The target is a DUF6881 domain-containing protein from Chitinophaga, with this sequence: MQYVKIYWLNPEDDRAEIQFSELDDGRFERRKIEIYPDGSFGIADSTFNFGGTALSVEPLPQPDGLDDKSRPVAEILSQKEFEDVWYKYYNFLSS

The starting design is a helical minibinder of 63 residues: QEEELAENPAFRRFARAFTRFMQEVMERMREEGASDAEVQAVLDELLQIWNAMERLWREALSQ

Computed backbone of the complex, before any changes:
């Protein structure tokens, strides 16, 4: 598993400004959180989704293959860093 | 079909409005001293509404 954080510095309207993705060895998404400029969020895994967020059926491109128009900046996270964010939002839905 | 729904501009606007509303309701309930159980009960109802709305959107876009 690899964990990535993508800042979308110029997102299109109603698109996330920050994305967190858990990726398997093929770079397919297993868990995903999207944070929007208005403070709302979306969240998804293989059995559950909320807030308009869905796992992609395509592998996540390497950072140099992401759409440049939205000005992506990507960084690698540890598993712990990803899971702290995941459970923050997941627990909000099941508090 | 799920990616198609998530890419629809009108659905994206709805999703942002509903999720922002839901988060504000929960925040205000906690600020007013609602118990965790009271907050969870309202959250469960809001999530059921979300799921129903998502299905209606999917049906509407498939016609």
């Amino acid at each position: 598993m690899q964990y990535v954080k993508i800042y979308w510095l110029n997102p299109e309207d109603d698109r996330a400004e920050i994305q967190f993705s858990e990726l398997d060895d093929g770079r397919f998404e297993r868990r995903k959180i999207e944070i929007y400029p208005d403070g709302s969020f979306g969240i998804a895994d293989s059995t559950f989704n909320f807030g308009g967020t869905a796992l992609s059926v395509e592998p996540l491109p390497q950072p140099d293959g992401l759409d440049d128009k939205s000005r992506p900046v990507a960084e690698i996270l540890s598993q712990k860093e990803f899971e702290d964010v995941w459970y923050k939002y997941y627990n909000f839905l099941s508090s | 079909q799920e990616e198609e729904l998530a890419e629809n501009p009108a659905f994206r606007r709805f999703a942002r409005a509903f999720t922002r509303f839901m988060q504000e309701v929960m925040e205000r309930m906690r600020e007013e001293g609602a118990s965790d159980a009271e907050v969870q009960a309202v959250l469960d109802e809001l999530l059921q509404i979300w799921n129903a709305m998502e299905r209606l959107w999917r049906e509407a876009l498939s016609q």

The site spans the target's strand residues Y36, S40, F41 and F50, helix residues F92 and L93, and loops carrying D14, R15, G51 and S95. All structures and binding effects described here are computed, not measured. Each round is compared with the parent, the best design so far.

## Round 1

What does R16I + Q23S, in the binder's second helix, do? The modelled interaction gets far weaker, and no reliable pose emerges. In the parent, R16 hydrogen-bonds to target Y36, S40 and the G51 backbone, and Q23 to the backbone of target G39 and F41. The shorter replacements probably cannot keep this network, though their effects are not separated here.

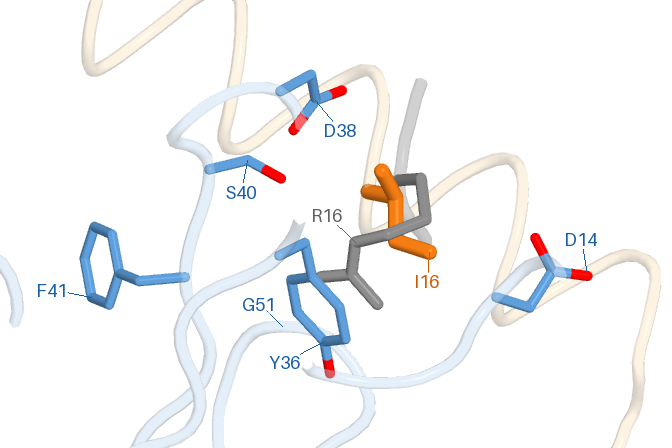
R16I near target D14, Y36 and S40, with the old side chain gray, the new one orange and target residues blue. Here and below, any dashes link polar atoms that lie close in one sampled model; the text goes by what most predictions agree on, which may be fewer bonds.

## Round 2

Can lysine stand in for arginine, as R16K? By the model, this variant is much less likely to bind, and it has no convincing placement. Lysine keeps the positive charge, which suggests that arginine's branched hydrogen-bonding tip matters.

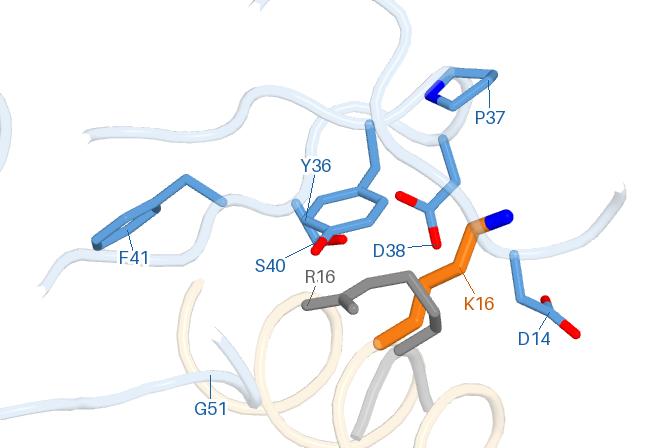
R16K, laid onto the parent's pose, near target D14, Y36 and S40.

## Round 3

How does T19V, in the second helix, fare? It is predicted to be very helpful and becomes the parent. Threonine lies against target F50 and G51, whereas valine meets S40, F41 and F50. Binder M22 also gains target F92, although Q23 loses a hydrogen bond. Trading a hydroxyl for a methyl probably suits these aromatic surroundings without adding bulk.

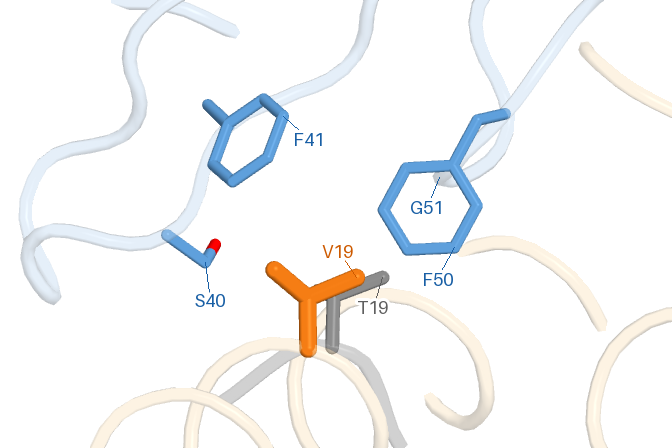
T19V among target S40, F41, F50 and G51.

## Round 4

What about E2N + W50F, in the first and third helices? The modelled interaction gets weaker. Binder position 2 loses its hydrogen bond to target N49. The new phenylalanine still touches target F50 and G51, as tryptophan does, but binder M22 and Q23 each lose an aromatic neighbour. Either mutation could be responsible.

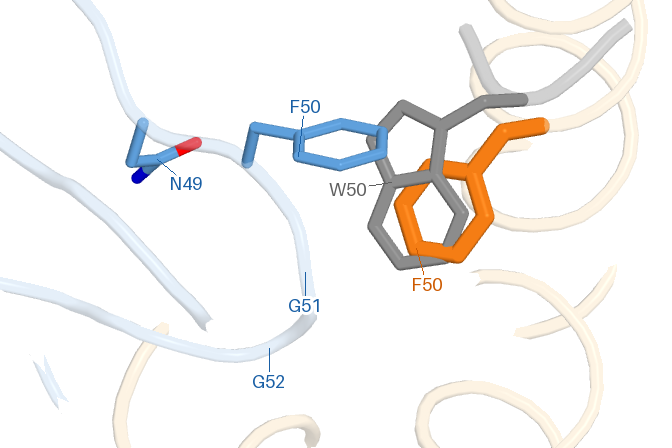
Binder W50F beside target N49, F50, G51 and G52.

## Round 5

Does an aromatic side chain, R16W, suit the second helix? It is predicted to be very harmful, leaving no dependable pose. Tryptophan is rigid and uncharged, and probably cannot reproduce arginine's hydrogen bonds to target Y36, S40 and the backbone of F41 and G51.

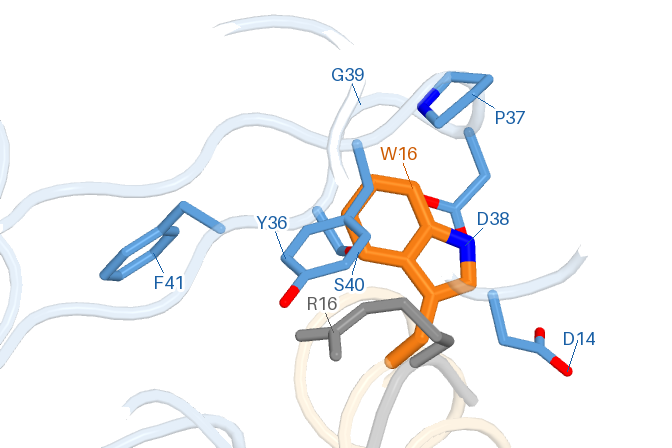
R16W, overlaid on the parent's pose, near target D14, Y36 and S40.

## Round 6

What follows from Q40T in the third helix? Predicted binding stays about the same, and the parent is kept. Glutamine hydrogen-bonds to target S95, which the shorter threonine only grazes. Those bonds at the target's chain end seem to contribute little.

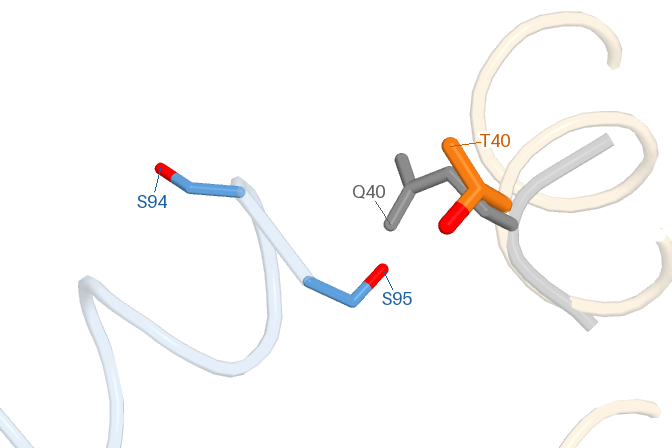
Q40T beside target S94 and S95.

## Round 7

Is there room for L43W in the third helix? It is predicted to be harmless but no improvement, so it is not carried forward. Leucine touches target L93, while tryptophan rests against F92 and hydrogen-bonds to its backbone. Binder M22 and Q23 lose their own contacts with F92, so gains and losses may cancel.

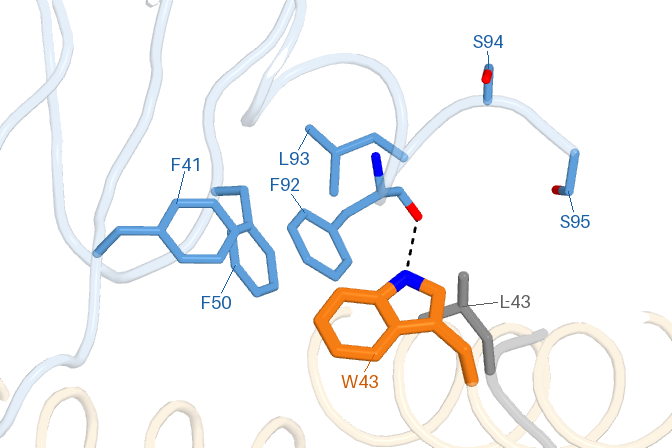
L43W near target F92 and L93.

## Round 8

What happens with A15Y in the second helix? The design is far less likely to bind, by the model, which cannot place it reliably. Alanine just brushes target G51 and G52, so a tyrosine ring probably has no room against this glycine loop.

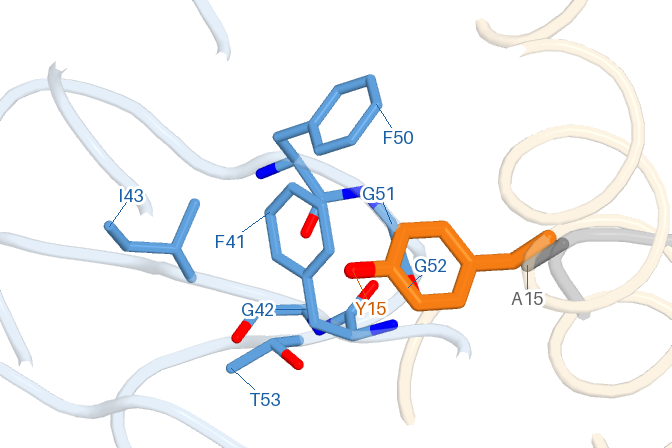
A15Y, set on the parent's pose, near target F50, G51 and G52.

## Round 9

What does Q23S do on its own? It weakens the modelled interaction. Glutamine hydrogen-bonds to the target's G39 backbone and lies against F41 and F92, whereas serine hardly reaches F92. Serine is also polar, but appears too short to span the gap.

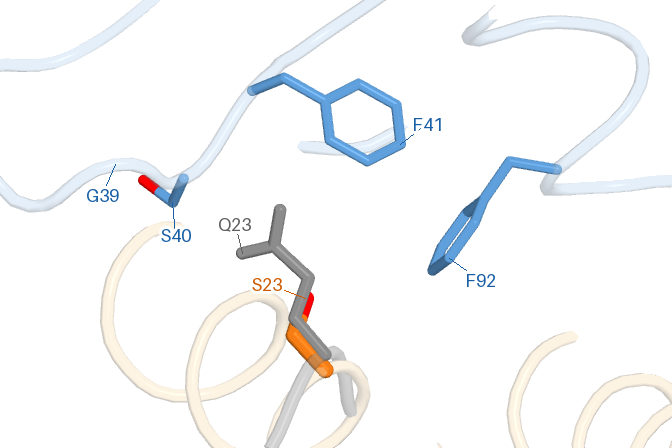
Q23S with target G39, F41 and F92.

## Round 10

How does R16H + Q23M compare? The pair is predicted to be very harmful. Histidine still touches target D14 and Y36, and methionine F41 and F92, but the hydrogen bonds from both positions vanish, as does binder E7's salt bridge to target R15. Packing alone seems insufficient, though neither mutation is isolated.

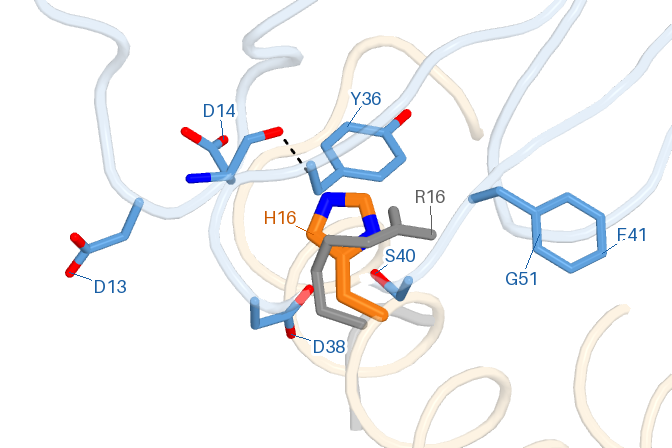
R16H near target D14, Y36 and S40.

## Round 11

Does E3Q, which removes a charge from the first helix, matter? The modelled interaction is essentially unchanged, and the parent stays. Both side chains merely skim the target around S56 and V57, so this charge probably counts for little.

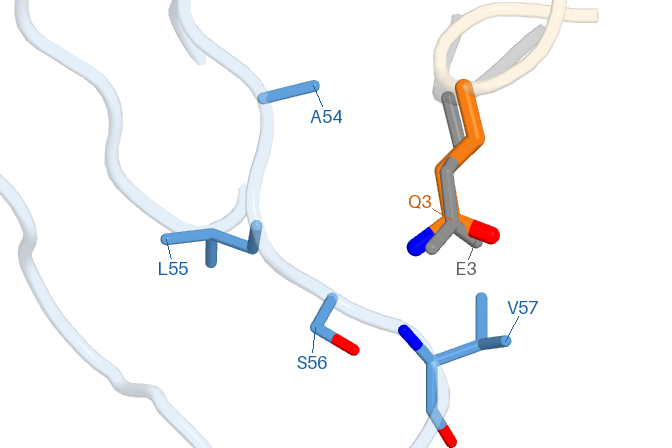
E3Q beside target L55, S56 and V57.

## Round 12

How does R16K behave now that the parent carries V19? Again the design is much less likely to bind, by the model. This time lysine sits against target D14 and Y36 and forms a salt bridge with D14. That apparently cannot replace arginine's hydrogen bonds to target Y36, S40, F41 and G51.

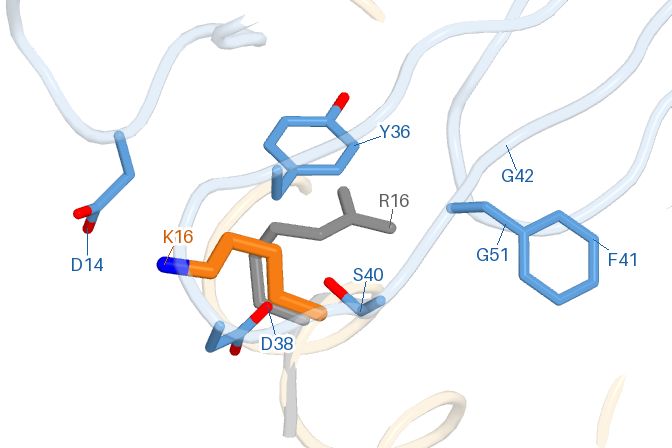
R16K among target D14, Y36, S40, F41 and G51.

## Round 13

What comes of M26Q + L47M, in the second and third helices? The modelled interaction gets stronger, and both mutations enter the parent. Q26 keeps the contact with target F92, while flexible M47 reaches L93 as well as F50. Binder L43 shifts from target L93 to F92, and R12 gains a salt bridge to target D14. A better fit on the hydrophobic patch is plausible, but neither mutation can take sole credit.

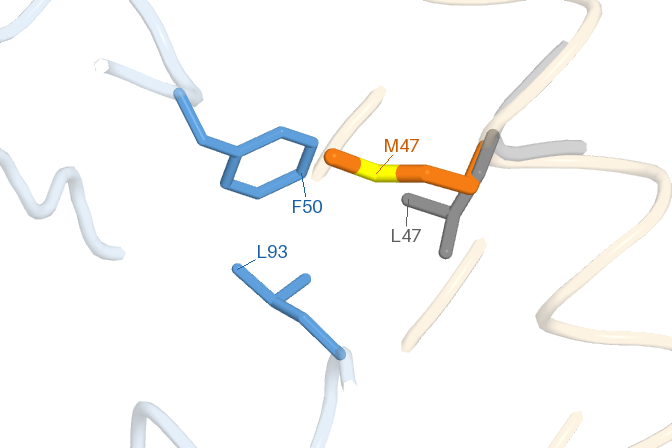
L47M beside target F50 and L93.

## Round 14

What is the effect of Q40R in the third helix? It is predicted to be helpful and is carried forward. In this parent, glutamine simply rests against target S94 and S95. Arginine keeps those contacts and adds hydrogen bonds to the backbone of target N91, F92 and S94. Its reach and donor groups probably suit the carbonyls exposed where the target's helix ends.

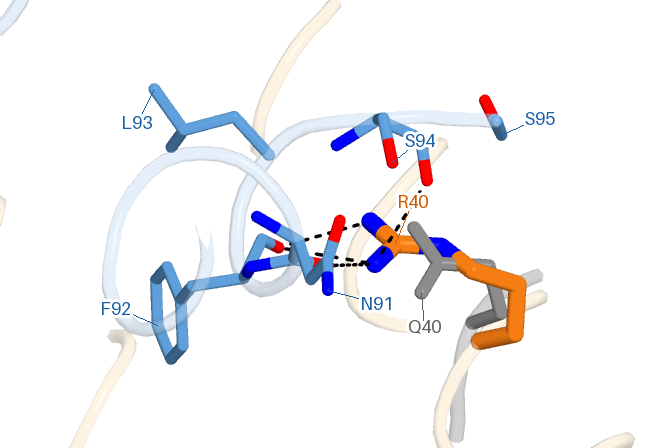
Q40R with target N91, F92, S94 and S95.

## Round 15

Can the second helix take a ring through V19Y? The modelled interaction becomes far weaker, with no trustworthy pose. Valine nestles among target S40, F41 and F50, in a space that is probably too small for tyrosine.

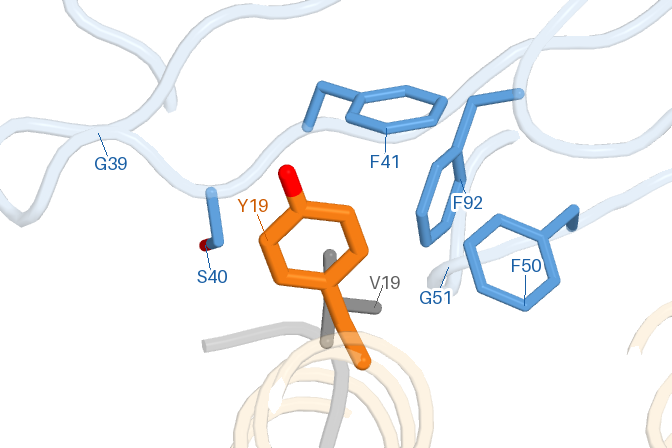
V19Y, superposed on the parent's pose, near target S40, F41 and F50.

## Round 16

How does a flexible side chain, A15M, fare? It is predicted to be very harmful. Methionine makes fuller contact with target G51 and G52 than alanine does, but binder R16 loses target D14 and binder R12 moves off target R15. Although other contacts appear, the extra bulk may disturb how the helix sits, as suspected for tyrosine here.

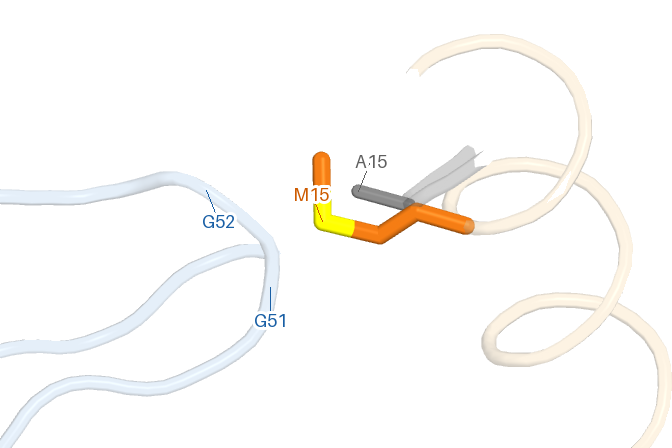
A15M beside target G51 and G52.

## The resulting design

The best design carries T19V + M26Q + Q40R + L47M. By the model, it is far more likely to bind than the start, and its interface is predicted with confidence.

Its sequence is: QEEELAENPAFRRFARAFVRFMQEVQERMREEGASDAEVRAVLDELMQIWNAMERLWREALSQ

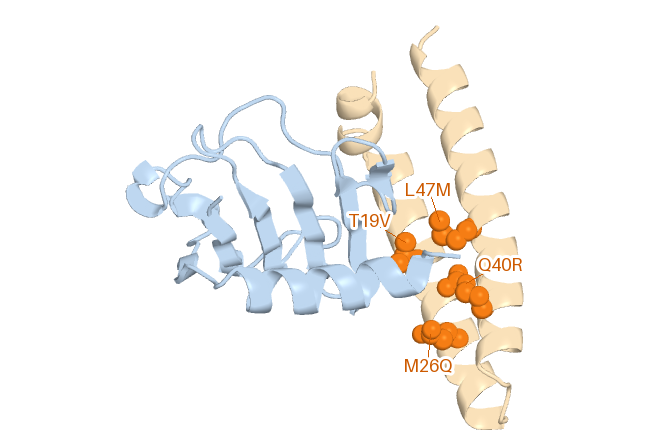
The whole final complex, with the target pale blue, the binder pale orange and side chains that differ from the start as orange spheres.

## What does this target want from a binder?

The predictions favor arginine at binder position 16, hydrogen-bonding to target S40 and nearby backbone, and a compact hydrophobic residue at 19, such as valine, against target F41 and F50. They also favor polar side chains long enough to reach the target's backbone: glutamine at 23 and arginine at 40. Around these, binder M22, Q26, L43, M47 and W50 cover the target's F50, F92 and L93, although the choices at 26, 47 and 50 are tested only in paired mutations.

The predictions argue against replacing binder R16, even with lysine, shortening Q23 to serine, putting a large ring at 19, or adding bulk at 15, where alanine faces the target's glycine loop.